Client: What surface of the target does the binder cover?

Consultant: The target is a DUF2087 domain-containing protein from Gammaproteobacteria. The binder, a 72-residue minibinder, covers a patch of strands and loops along with neighbouring helices. All structures and binding effects here are computed, and none is measured.

Client: Here is the target: MTALEEAEDLLRKLLRPGRLQGFPSHPDRRDTVLAVAAGALMRRHPYGEKEINELLIDWLKSVRARIDHVTLRRRMVDCGFLKRTRDGSRYLLNYGRVAGVLGDPAPRVDAGVILANARHRTTRT

And the starting binder, our first template: QSEARRRRRRRARLHQELEALLETRRAIRAEGAGSLYAPFYSPRELEREIRETARAIRREERAARRERRRQQ

Where do they meet?

Consultant: The binder's first helix lies against target R97 and G100 and forms salt bridges with E6, D28 and R97. A binder loop carrying L36, Y37, F40 and Y41 rests on the region around target P46, K83 and L92. From the second helix, binder E49 pairs with target K83.

Client: How does a design with R13->H and F40->Y fare against the template?

Consultant: It is predicted to fare far worse. In the template, binder R13 rests on target G100, and F40 lies against K83 to T85 and R90 to L92. The variant has no reliable pose, so whether the shorter histidine or the added hydroxyl matters is unclear.

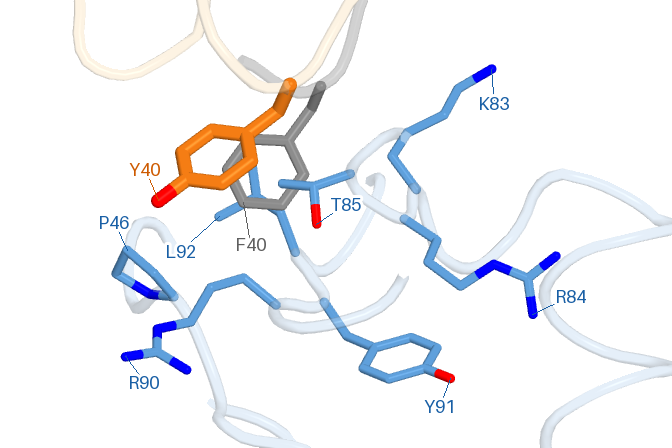
F40->Y laid onto the template's pose near target K83, T85 and L92, with the old side chain gray, the new one orange and target residues blue. Throughout, dashed lines are the polar contacts of just the one model drawn; some don't hold up in repeat predictions, and the text doesn't count them.

Client: Is binding gained or reduced with L36->V and E49->L?

Consultant: Reduced, by prediction. Valine still touches target R44 and P46 but no longer reaches L92, and L49 only grazes K83, having no charge to pair with it. Either loss could outweigh binder F40's new contact with target P46.

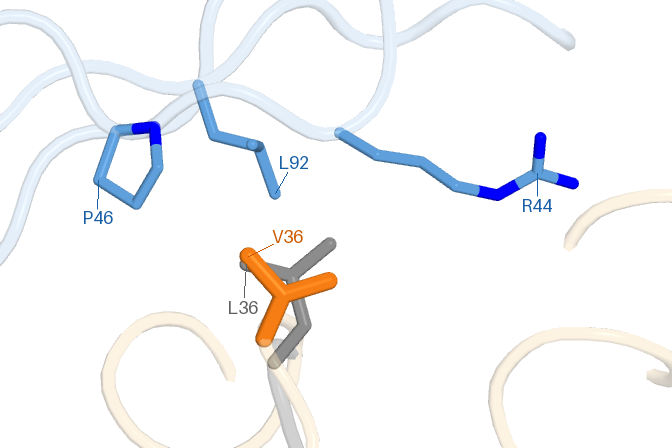
L36->V beside target R44, P46 and L92.

Client: What consequence do R9->H and R10->M have?

Consultant: Predicted binding becomes weaker. These first-helix arginines pair with target E6 and D28, respectively. H9 merely brushes target M1 and M10 finds no lasting partner, so the lost charge pairs are a likely cause.

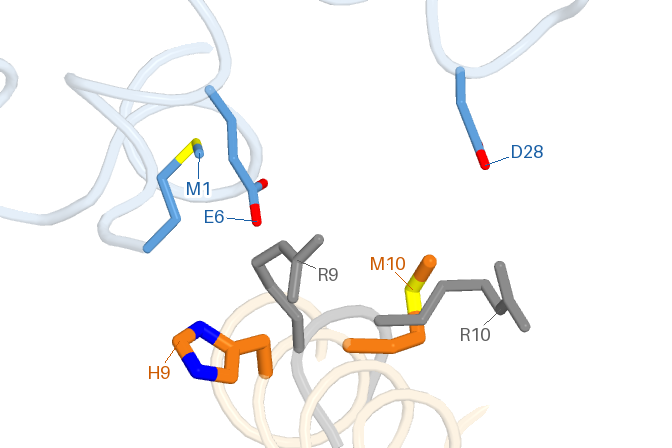
R9->H and R10->M with target M1, E6 and D28.

Client: Would E17->D with E49->Y be preferred over the template?

Consultant: No, the template is predicted to bind far better. Binder E17 and E49 pair with target R97 and K83. Aspartate shortens one acid and tyrosine removes the other, but no dependable pose emerges to show what happens to either pairing.

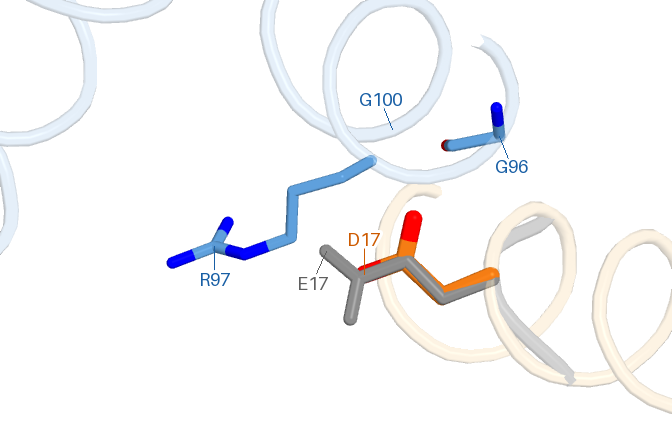
E17->D laid onto the template's pose near target G96, R97 and G100.

Client: If the binder carried R9->T and F40->Y, would binding get stronger?

Consultant: No, it is expected to weaken sharply, and the model cannot place the binder with confidence. Threonine cannot reproduce R9's salt bridge to target E6, while tyrosine adds a polar tip at a closely packed loop position.

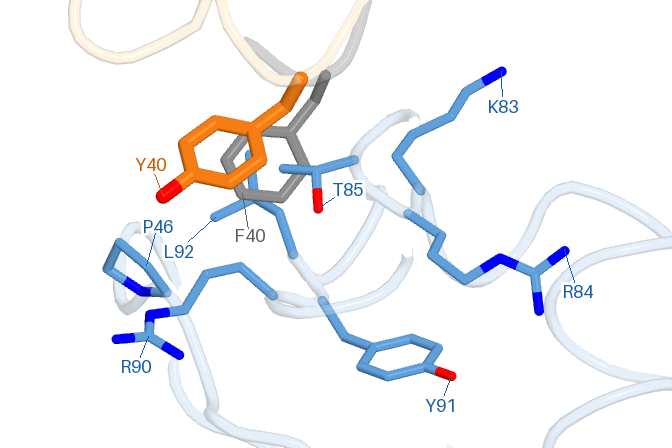
F40->Y laid onto the template's pose near target K83, R90 and L92.

Client: How does R9->E with F40->R fare?

Consultant: Far worse in the prediction, with no trustworthy pose. Judging from the template, both could bring like charges together: binder E9 near target E6, and binder R40 near target K83 and R90.

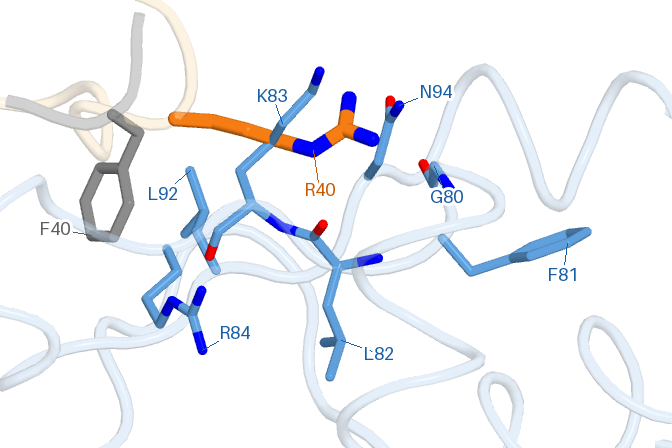
F40->R laid onto the template's pose near target K83, R84 and L92.

Client: Do P39->T and F40->Y gain or reduce binding?

Consultant: They greatly reduce predicted binding and leave the pose uncertain. Binder P39 only skims target T85 and R86, though proline may hold the loop in shape. Tyrosine at 40 has now accompanied the same result with different partners, which makes it suspect without isolating it.

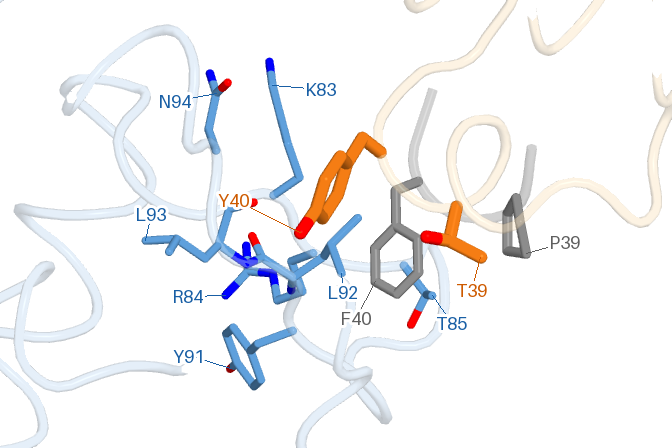
F40->Y and P39->T laid onto the template's pose near target K83, T85 and L92.

Client: What follows from R10->K and Y41->L?

Consultant: Computed binding becomes much weaker. Lysine keeps the charge that binder R10 offers target D28, with less reach, while leucine removes the ring resting on target K83. With no settled pose, the contacts cannot explain the drop.

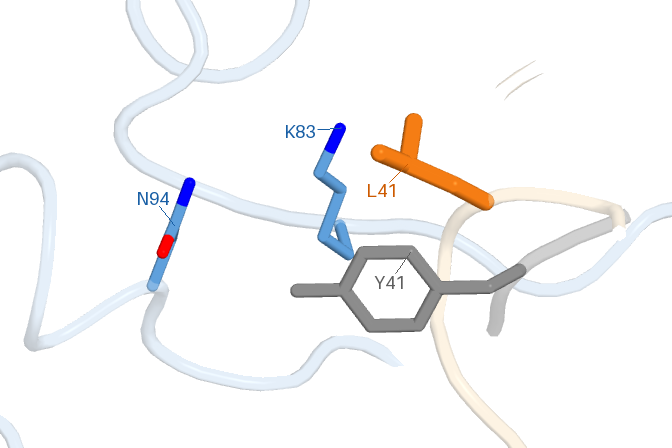
Y41->L laid onto the template's pose near target K83 and N94.

Client: Would E17->R with E49->R be preferred?

Consultant: No, the prediction favors the template. Binder R17 still lies against target R97, but a salt bridge becomes a meeting of like charges. R49 loses target K83 and finds no stable replacement. Positive charge seems poorly suited to these basic partners.

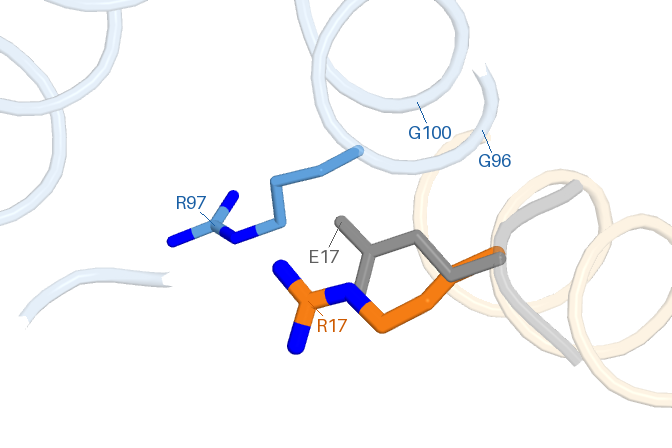
E17->R beside target G96, R97 and G100.

Client: Would Q16->A and E17->S make binding stronger?

Consultant: Yes, much stronger by prediction, and this design becomes the template. In the first helix, position 16 moves its contact from target G100 to D104. S17 gives up target R97 and hydrogen-bonds to the G96 backbone. Binder R13 gains a hydrogen bond to the G100 backbone and binder E23 pairs with target R44, though R9 loses target E6. Smaller side chains may let the helix settle closer, but the credit belongs to the pair.

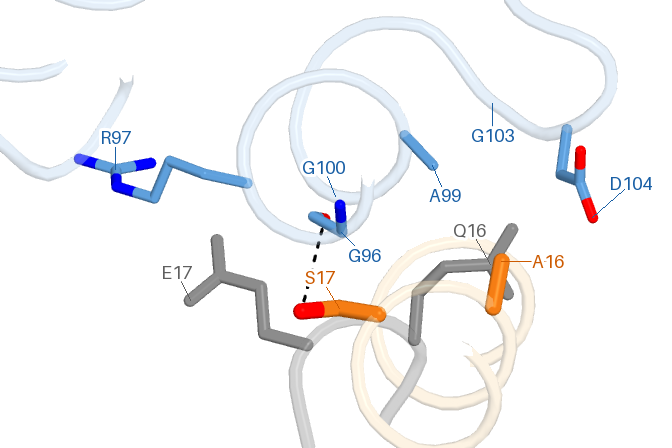
E17->S and Q16->A near target G96, R97, G100 and D104.

Client: How does R13->Q with S17->Q compare with this template?

Consultant: It fares worse in the model. Binder R13 lies along target G100 to G103, hydrogen-bonding to the backbones of G100 and V101. The shorter Q13 keeps the V101 bond and rests only on G100. Q17 touches target G96 and G100 but lacks serine's backbone bond. Binder R9 regains target E6, while E23 and Y37 lose their bonds to target R44.

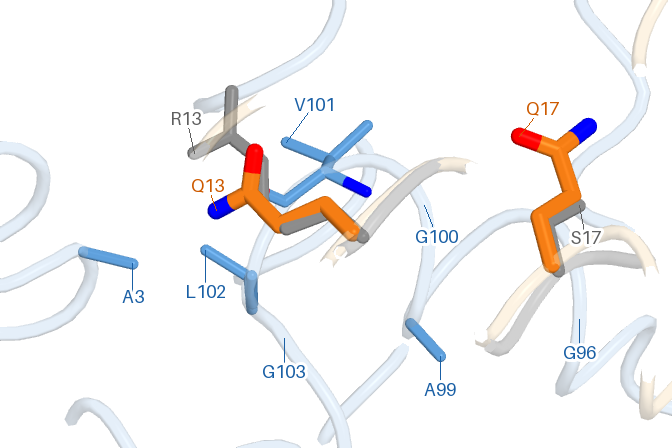
R13->Q and S17->Q near target G96, G100 and V101.

Client: Is binding gained or reduced with R13->Q and A20->D?

Consultant: The prediction is reduced binding. Binder A20 hardly reaches target G96, whereas D20 hydrogen-bonds to its backbone, touches Y95 and pairs with R43. That looks favorable, but Q13 again gives up much of arginine's hold on target G100 to G103, the likelier cost.

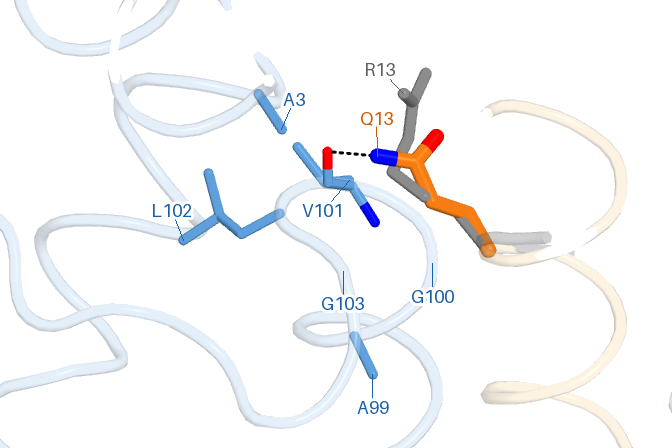
R13->Q beside target G100, V101 and G103.

Client: What do R13->F and F40->E do to binding?

Consultant: It becomes far weaker in the prediction, with no credible pose. The F13 side chain cannot make arginine's hydrogen bonds to the target backbone, and E40 puts a charge where a nonpolar ring meets target P46 and L92. Either could be costly.

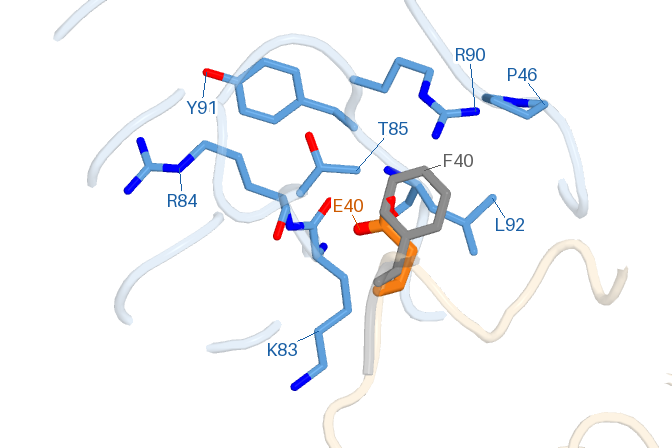
F40->E laid onto the template's pose near target P46, K83 and L92.

Client: Would R13->N with F40->M be preferred?

Consultant: No, the template is predicted to bind much better. Binder N13 retains only contact with target G100 and the V101 backbone bond. Flexible M40 keeps most of the ring's neighbours but loses target P46 and Y91. Binder R9's new contacts with target A3 and E6 apparently do not compensate.

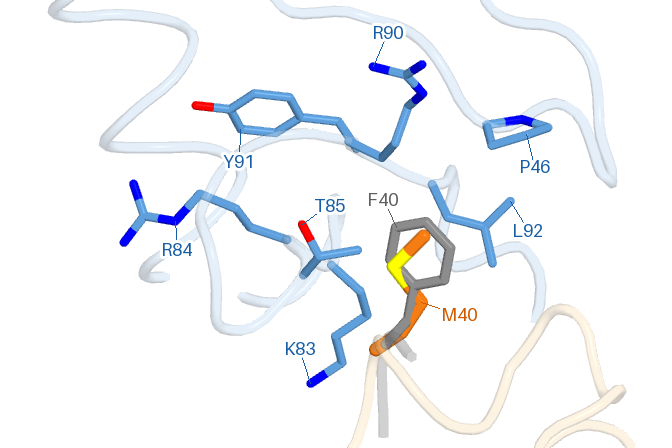
F40->M among target P46, K83, Y91 and L92.

Client: With R6->Q and A16->L, would binding get stronger?

Consultant: No, it is expected to weaken greatly. Binder R6 only grazes target E6, and Q6 has no persistent contact. L16 touches target G103 as well as D104. Its bulk might hinder a close approach, but the contacts do not explain so large a drop.

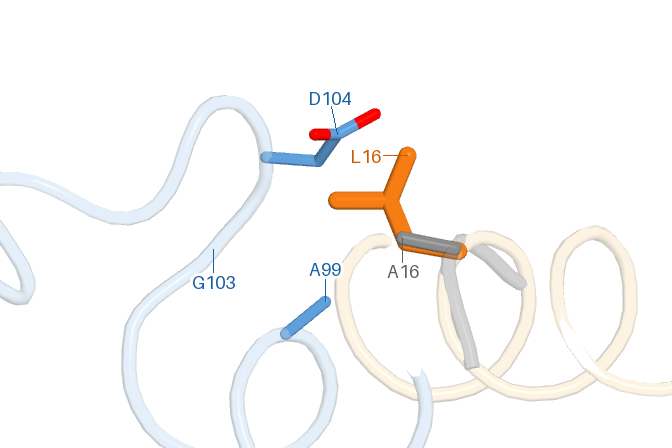
A16->L near target A99, G103 and D104.

Client: How does A20->D with F40->L fare?

Consultant: It is predicted to fare better and becomes the template. Binder D20 forms salt bridges with target R43 and R44, beyond anything alanine offers. L40 loses target P46 and Y91 but keeps the ring's other neighbours, and its backbone hydrogen-bonds to K83. The pose shifts: binder R5 pairs with target E6, R9 meets G100, A12 meets A99, and R13 moves to G96 and R97. Since D20 also appears in a design with weaker predicted binding, its value may depend on the accompanying substitution.

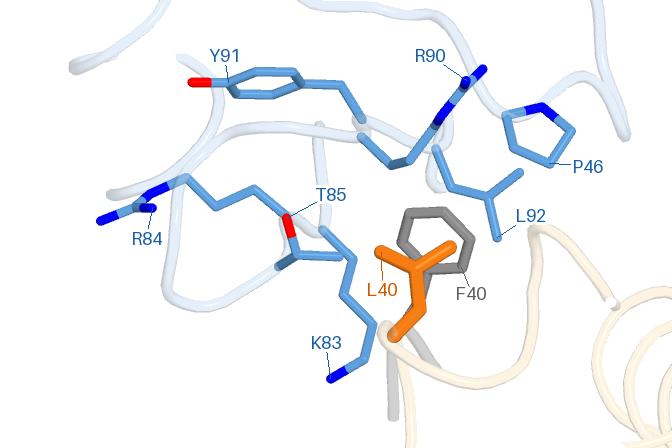
F40->L among target K83, T85, R90 and L92.

Client: Is binding gained or reduced with L36->I and Y41->F?

Consultant: Reduced, according to the model. Binder I36 keeps target P46 but loses R90, while F41 keeps K83 and adds L92. Binder R13 also comes close to the like charge of target R97. As with valine, branching near the backbone may limit reach at 36, though the missing hydroxyl at 41 could matter too.

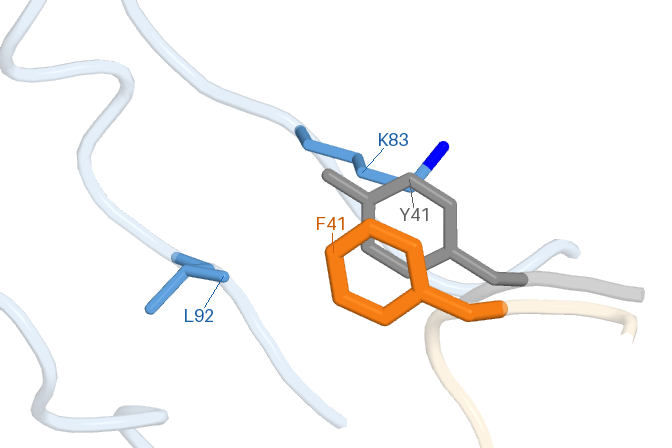
Y41->F beside target K83 and L92.

Client: What consequence do A12->T and R13->Q have?

Consultant: Essentially none; predicted binding is about the same, and the template stays. Binder T12 still rests on target A99, and Q13 on G96 and R97. Binder E49 regains target K83, while A16, E19 and L36 lose contacts with target R43, R44 and R90, respectively. Glutamine may be tolerated now because R13 no longer bonds to the target backbone.

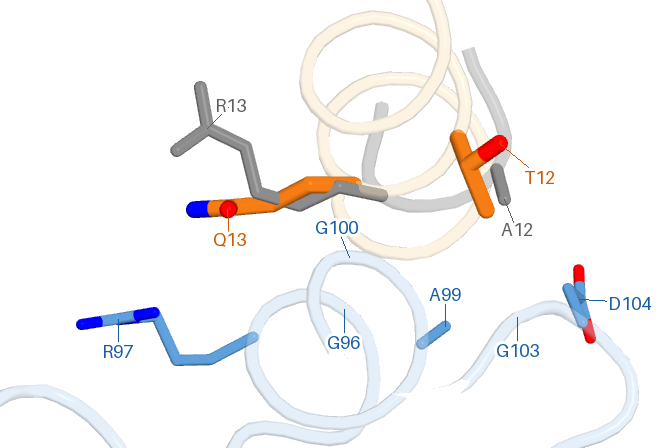
R13->Q and A12->T near target G96, R97 and A99.

Client: Would R5->K with R9->V be preferred?

Consultant: No, the template is far ahead in predicted binding. Both binder arginines pair with target E6. K5 keeps the charge but holds no contact, and V9 retains only target G100. Binder A12 and A16 also lose their contacts with target A99 and R43, suggesting that the E6 pairing helps position the helix.

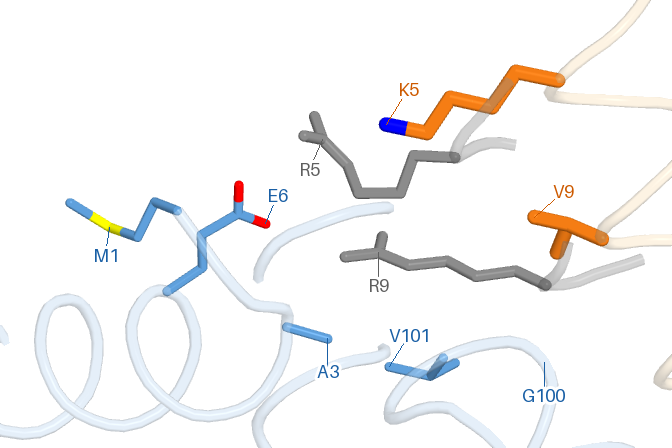
R9->V and R5->K near target E6 and G100.

Client: Which design is best overall?

Consultant: The one carrying Q16->A, E17->S, A20->D and F40->L. It has a confidently modelled interface and is predicted to bind far better than the start.

Its sequence is: QSEARRRRRRRARLHASLEDLLETRRAIRAEGAGSLYAPLYSPRELEREIRETARAIRREERAARRERRRQQ

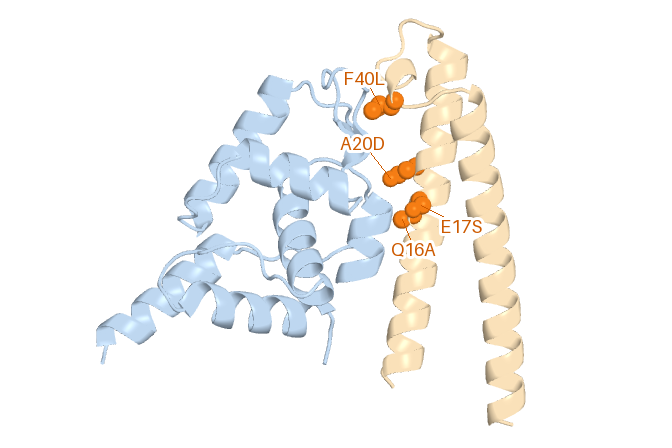
The final complex, with the target pale blue, the binder pale orange and side chains that differ from the start as orange spheres.

Client: What does this target want from a binder?

Consultant: Along the first helix, the predictions favor arginines at binder positions 5 and 9 facing target E6, small side chains at 16 and 17, and acids at 19 and 20 facing target R43 and R44. Position 13 appears to need arginine when it bonds to the target backbone, but accepts glutamine in the shifted pose.

In the binder's loop, they favor leucine at 36 against target P46 and R90, leucine at 40 between K83 and L92, and tyrosines at 37 and 41. A second-helix acid, E45 in the final pose, pairs with target K83.

They disfavor tyrosine, methionine or a charge at binder position 40, valine or isoleucine at 36, leucine at 16, positive charge at 17 and 49, and removing the arginines facing target E6. Because the substitutions come in pairs, each preference at a single position remains an inference.